The target was an acyltransferase from a gammaproteobacterium of uncertain classification (Gammaproteobacteria incertae sedis), and the chain used may be just one domain of the enzyme.

Target sequence: MSEPFLDGLTLGEGGEDIELQSSEQNRVAATQMVSQARRTLHIFSHDIEPQIYDNDEFVSAVKELVIYSRFTTVQILFRDPTYAIKHGHRLVDLFRRLSSSIELREIHSDFHTLNEAFLVVDGRGVIHRQLASRYEGTANFNAPMRGRELIHTFTQVWEKSQPHPELRRLHL

The binder was an 80-residue helical minibinder.

Starting design: MKLPKLYTNLLLALDYDEIDIVFKILDYLDDNINDAEAAFEYFLKDALEKYGKDEEYYRNIYNKYKPYFDEYMELVKEEQ

Modelled complex:
């Protein structure tokens, strides 16, 4: 049973925390949640966690979100660009091609003490890890209170953060 | 980019139990970007059939967040 632990979960319904233990569980949860996204995706990350986000399934879910409607927004914060610069990253490749809907910024140094990682969909779907270097965390498909707290944190960081020169939009 | 900021401000302002309704209204606005009042009336007709609240409830939500809907309509028209 390839995805039984998230079977039947709907964004905006329920409200139970689901424990995540592995990169695979994080990848499945993120993909499942974003596949139900309607308008917004916020990703607060260390290195745009390759084992969670650098795959066809997750990137396709983000692509479908932004292609279906040009009134969607995806904002991605990262601390460490090393993996993406050295090896490439499929989500960064998507950002470079879909410049009006996806934005990527390097976390401002004032916020380098924030060690968590999280993803928020439509202000309600939340995946949260206390430590970005670990995969233990929670997924909740209806946590609007937590989602607002995380979006508030995200926005404070975003407003002081800037694009990275080597992970910027492609221009010709 | 004004749209991401509009969504942030809206998400920070919404009452938690109104998020789904507001997003549904935005979907109807997308289908009629030149006439927000008509779009809301289409939403309202569907909402009265499908959801368990009355007309006053939905009109109060629309009016409560109308500044955000109006700014949304201006932004999406400018990007046409």

The site spanned strands, loops and a helical surface of the target. At the start, binder helix 1 ran across target strand residues T40 and T73 and helix residues I151, H152 and T155. Binder helix 2 faced the target's R38, R39, R124 and R148, while helix 4 reached R39 and F71.

All structures and effects on binding described here came from computation, and none was measured in an experiment. Each trial was made on, and compared with, the best design up to that point, called the template. Substitutions always refer to the binder.

## Trial 1: A13V

A13, in binder helix 1, only grazed the target's R148. With valine in its place, the design was more likely to bind, by the model, and A13V entered the template.

V13 touched R148 just as lightly, but the backbone of neighbouring binder residue L12 gained a hydrogen bond to that arginine. The branched side chain may have helped indirectly, by adjusting how the end of the helix sat against the target.

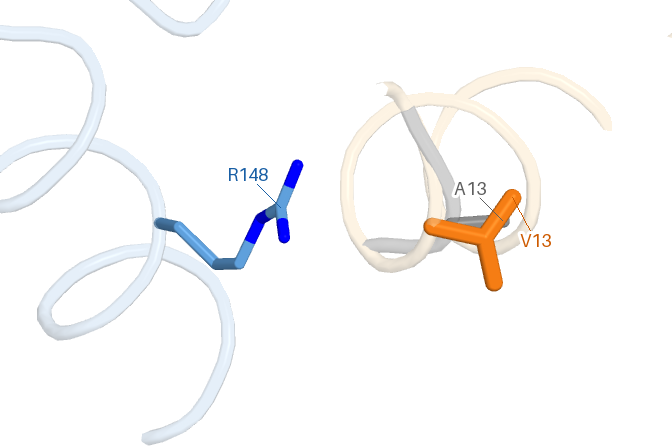
A13V beside target R148, with the old side chain in gray, the new one in orange and the target in blue. Only one of the repeated predictions is pictured each time, with dashes for its possible hydrogen bonds; the discussion ignores those that don't recur across predictions.

## Trial 2: D15G

D15 lay in the binder loop between helices 1 and 2, in marginal contact with target R148. Changing it to glycine was expected to reduce affinity greatly, and the template kept its aspartate.

The variant could not be placed on the target with confidence. So faint a contact hardly explained the loss. Aspartate often caps the start of a helix, whereas glycine loosens the backbone, so D15 may have held this loop in shape.

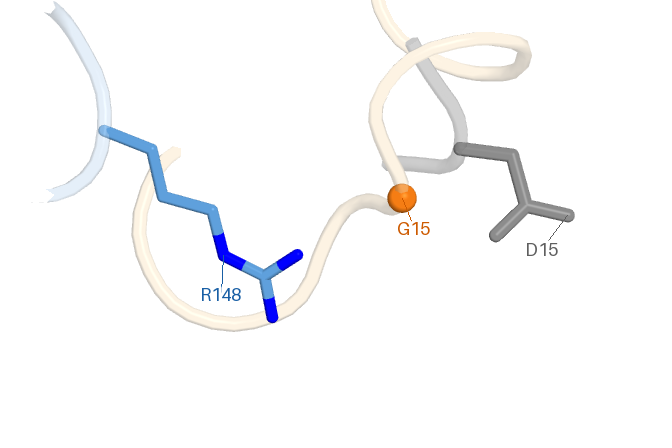
The D15G substitution, shown with target R148.

## Trial 3: V13E

Glutamate replaced V13, the helix 1 residue that brushed target R148. The modelled interaction got much weaker, so valine stayed.

E13 formed no salt bridge with R148 and remained at its fringe. Elsewhere, binder I19 lost its packing on target R124, and the backbone of binder L26 lost its hydrogen bond to target R39. A charge here may have disturbed the arrangement of the helices, which would fit the tolerance of nonpolar alanine and valine. A nearby opposite charge did not guarantee an ion pair.

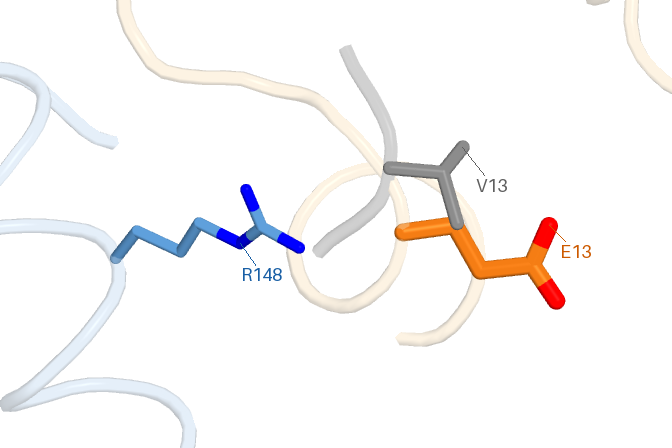
Position 13 and target R148 in the V13E substitution.

## Trial 4: E79M

Near the end of binder helix 4, E79 made only glancing contact with target R70. Methionine there was expected to enhance affinity, and it was carried forward.

M79 packed against target R70 and F71 and formed a backbone hydrogen bond with R70. Its flexible, nonpolar side chain probably suited the phenylalanine ring and the hydrocarbon stretch of the arginine better than a carboxylate had.

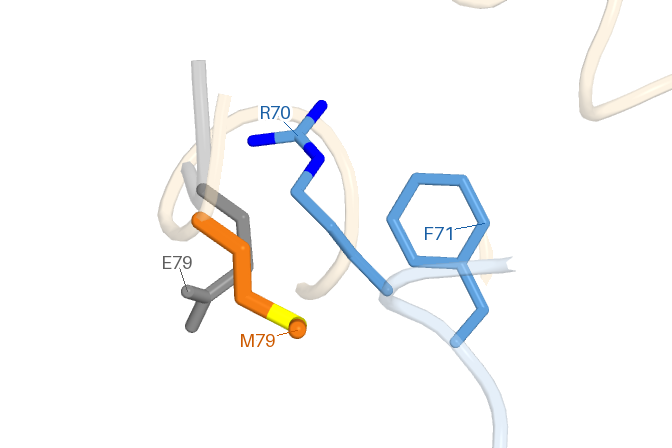
E79M alongside target residues R70 and F71.

## Trial 5: Y72R

Y72 of binder helix 4, which hydrogen-bonded to target R39, was changed to arginine. By the model, this variant was far less likely to bind, and it was dropped.

No reliable bound arrangement emerged. The substitution removed an aromatic ring and introduced a positive charge near R39. Repulsion between the arginines, poorer packing without the ring, or both could have been responsible.

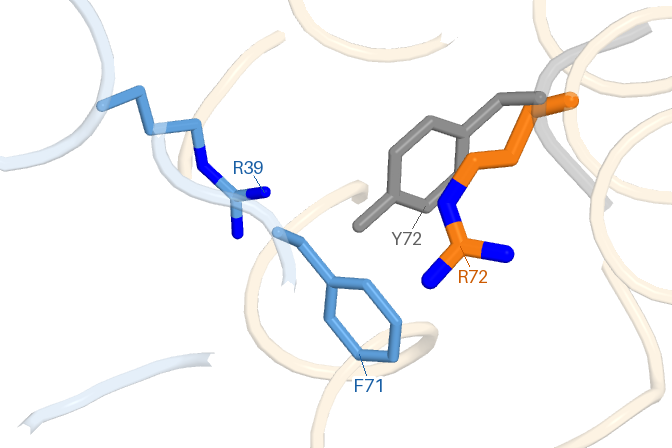
Y72R near target R39 and F71, with the variant overlaid on the earlier design's pose.

## Trial 6: L26F

L26, in binder helix 2, packed against target R39 and hydrogen-bonded to it through the backbone. Phenylalanine left the modelled interaction essentially unchanged, and the template retained leucine.

F26 still lay against R39, without the backbone hydrogen bond, while binder Y72 picked up contact with target F71. Either bulky hydrophobic residue apparently served, and the small gain and loss may have offset each other.

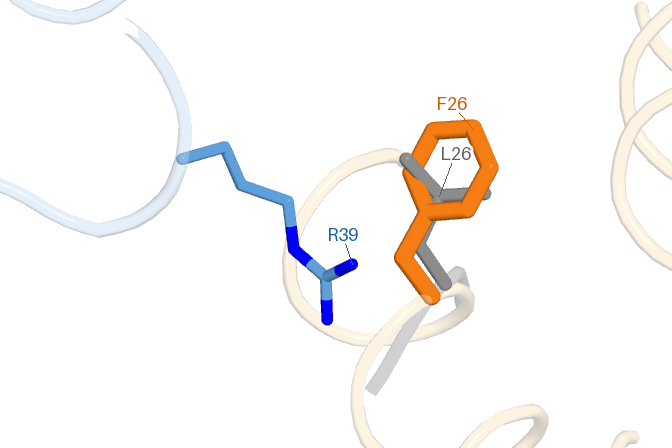
The L26F substitution next to target R39.

## Trial 7: P4A

P4 sat early in binder helix 1, resting on target strand residues T73 and Q75. With alanine there, the modelled interaction got stronger, and P4A joined the template.

A4 kept the same partners. The new contacts came from binder M1, which packed on target T73 and S101 and made a backbone hydrogen bond to E103. Removing proline's ring probably freed the start of the chain to settle onto the target.

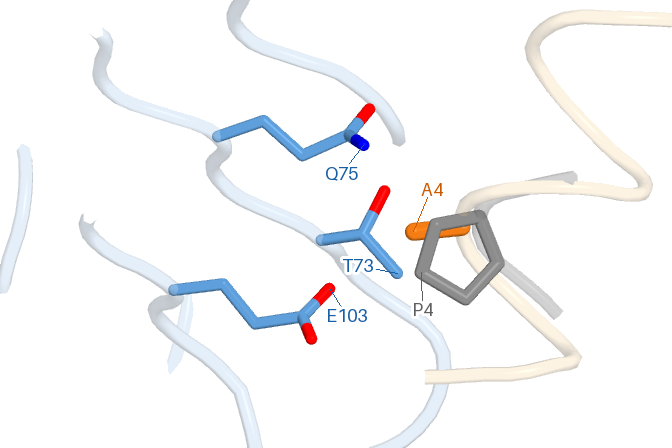
P4A with target residues T73, Q75 and E103.

## Trial 8: Y72W

Tryptophan was tried in place of Y72, the helix 4 residue hydrogen-bonded to target R39. The design was about as likely to bind as before, by the model, so tyrosine remained.

W72 gave up the hydrogen bond and packed on target F71, as did binder I33. That bond was therefore replaceable. Together with Y72R, this suggested that the position needed an uncharged aromatic side chain more than it needed the tyrosine hydroxyl.

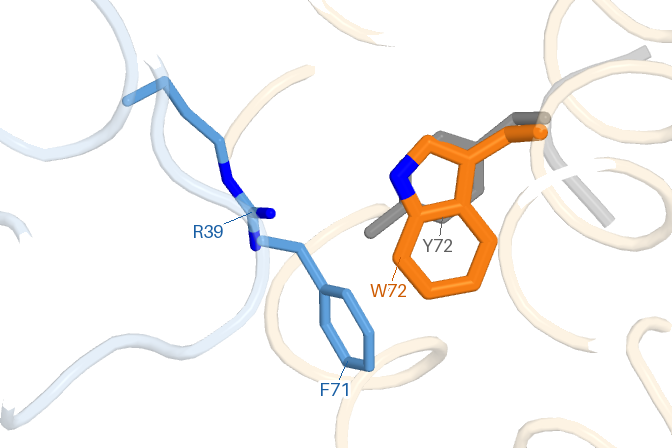
Y72W shown with the target's R39 and F71.

## Trial 9: T8N and Y16G

In the template, T8 of helix 1 hydrogen-bonded to target H42 and Q75 and packed on T155, while Y16 of helix 2 lay against target P144, M145 and R148. Changing T8 to asparagine and Y16 to glycine together was expected to enhance affinity, and both substitutions were kept.

N8 preserved the hydrogen bonds but not the T155 contact, and G16 merely skimmed P144. Binder K5 gained a salt bridge to target E159. Meanwhile, binder Y7 lost packing on target F71, and binder L11 lost packing on D122 and a backbone hydrogen bond to R148. With so much given up, the contacts did not readily explain the improvement. The binder may have shifted into a better fit, but neither substitution was tested alone, so neither could take the credit.

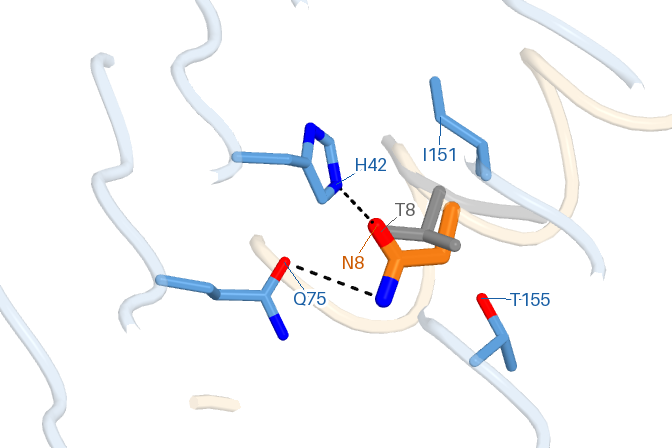
T8N among target residues H42, Q75, I151 and T155.

## Trial 10: Y7E and L11R

Two helix 1 residues were given charged side chains. Y7 had packed on target R39, T40 and T73 and hydrogen-bonded to R39 and the F71 backbone, and L11 had nestled against T40, G123 and I151. The modelled interaction became far weaker, and neither substitution was retained.

The model found no convincing placement for this variant. Both original residues lay in the middle of the interface, where charges would probably have been stripped of water without adequate compensation. How the damage divided between the two was unknown.

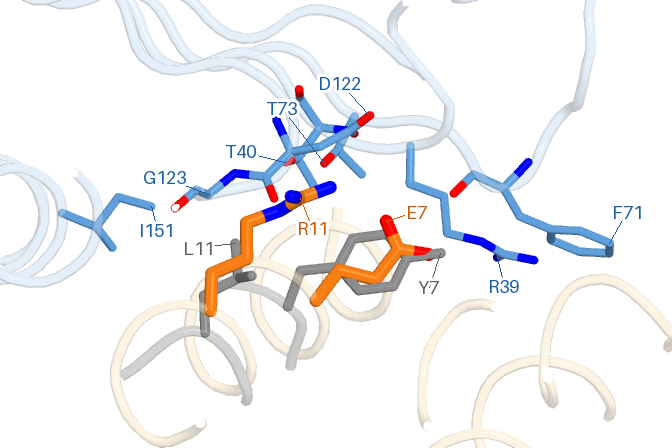
Y7E and L11R, with the variant superimposed on the earlier design's pose, near target R39, T40, F71, T73, D122, G123 and I151.

## Trial 11: D30E and N34D

D30, in binder helix 2, formed a salt bridge with target R39 and packed on F71, whereas loop residue N34 had no lasting target contact. Substituting glutamate and aspartate, respectively, had no clear effect on predicted affinity, and the template stood.

E30 kept both interactions and D34 stayed clear of the target, though binder L26 lost its backbone hydrogen bond to R39. The added negative charge at position 34 apparently had no partner within reach.

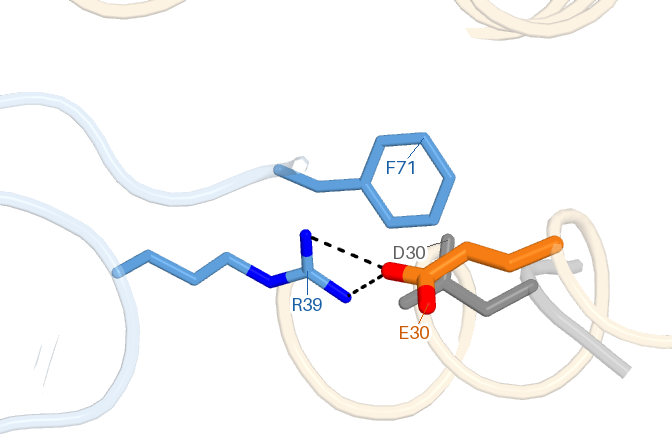
The D30E substitution beside target R39 and F71.

## Trial 12: D30E

D30 was next changed to glutamate alone, again at its contacts with target R39 and F71. The modelled interaction held about steady, and aspartate was kept.

The salt bridge and packing survived, and the backbone hydrogen bond from binder L26 to R39 disappeared again. Either acidic side chain seemed able to serve R39, and the similar result implied that N34D had contributed little.

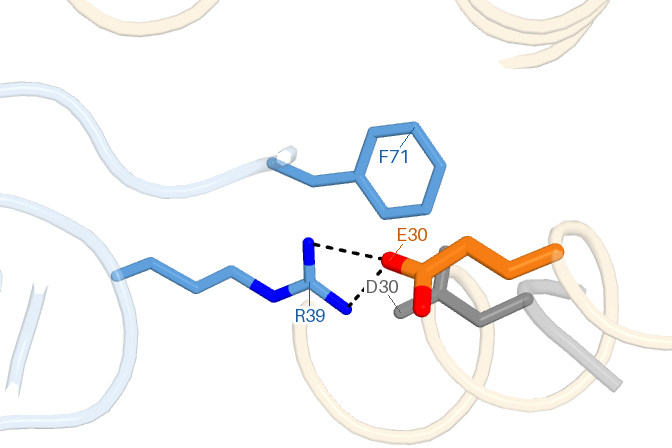
D30E on its own, with target R39 and F71.

## Trial 13: M1S

The binder's first residue, M1, made a backbone hydrogen bond to target E103 in the template. Serine made the design neither more nor less likely to bind, by the model, and was not adopted.

S1 kept the backbone bond and added a side-chain hydrogen bond to E103. At an exposed chain end, such a bond competes with water, which may be why it brought no advantage.

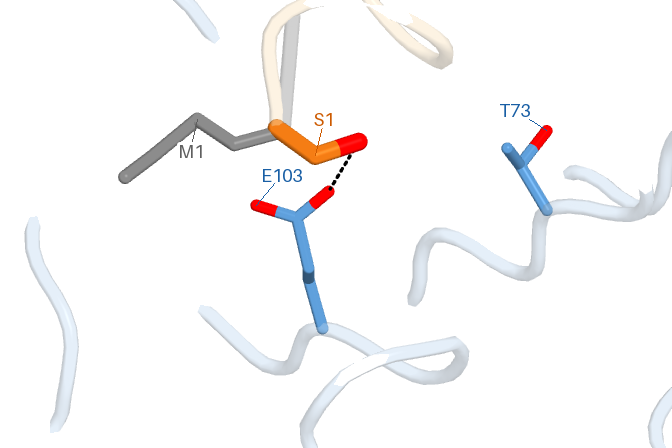
M1S near target residues T73 and E103.

## Trial 14: N8M

N8 of helix 1, hydrogen-bonded to target H42 and Q75, was replaced by methionine. Expected affinity stayed about level, so the template kept asparagine.

M8 exchanged those bonds for packing on target Q75, F154, T155 and W158, while binder L11 lost contact with T40 and I151. The longer side chain reached a hydrophobic surface, but possibly at the price of lifting L11 away.

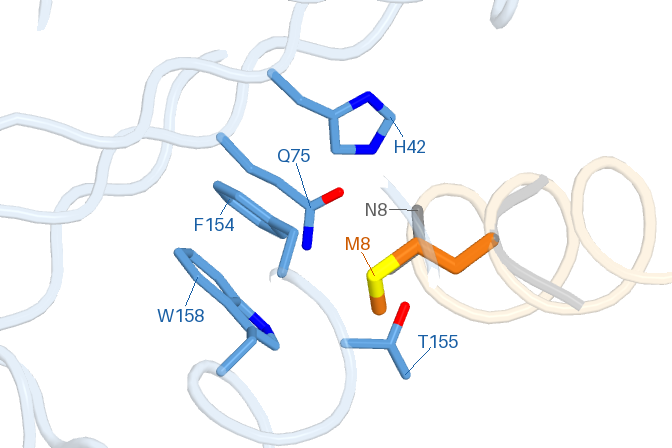
N8M with target H42, Q75, F154, T155 and W158.

## Trial 15: K5R and D30E

K5 of helix 1, salt-bridged to target E159, became arginine, and D30, which engaged target R39 and F71, became glutamate. The modelled interaction was about as strong as the template's, and neither substitution was carried forward.

R5 had no persistent target contact. E30 behaved as before, and binder L26 again lost its backbone bond to R39. Since D30E alone had been neutral, the E159 salt bridge appeared dispensable, which also cast doubt on it as the source of the gain in trial 9.

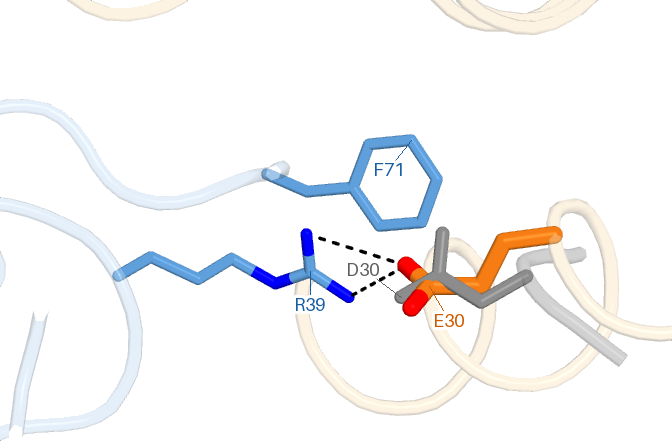
D30E from this pair of substitutions, shown with target R39 and F71.

## The resulting design

The best design overall came from trial 9 and carried P4A, T8N, A13V, Y16G and E79M. By the model, it was far more likely to bind than the starting design, and its interface was predicted with confidence.

Final design: MKLAKLYNNLLLVLDGDEIDIVFKILDYLDDNINDAEAAFEYFLKDALEKYGKDEEYYRNIYNKYKPYFDEYMELVKEMQ

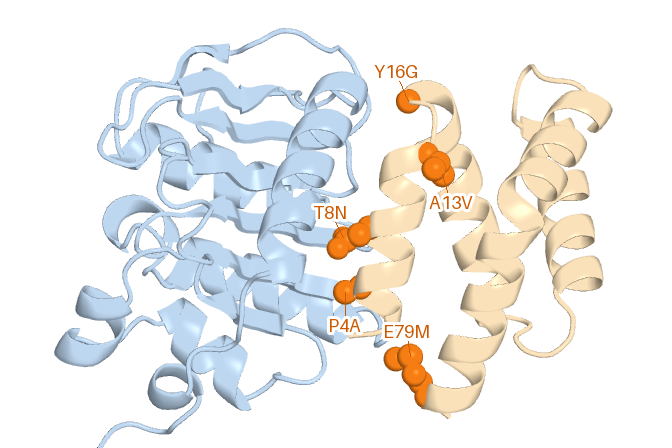
The whole final complex, with the target in pale blue, the binder in pale orange and the side chains that differ from the start as orange spheres.

The predictions favored a binder whose helix 1 laid uncharged, bulky residues across the site: aromatic Y7 against target R39, T40 and T73, and L11 and L12 around target I151. Target R39 was a hub, met by binder D27 and D30 and flanked by F23, L26 and Y72. Position 30 accepted either acid, position 26 leucine or phenylalanine, and position 72 tyrosine or tryptophan. Target F71 offered a nonpolar surface for binder L3, V76 and M79.

Toward the edges, the model preferred alanine to proline at binder position 4, valine at 13 and methionine at 79. Position 8 accommodated polar or hydrophobic contacts, and position 16 could do without its ring, at least alongside N8. The predictions argued against charging positions 7 and 11 together, and against glutamate at 13, arginine at 72 and glycine at 15, even though positions 13 and 15 scarcely met the target.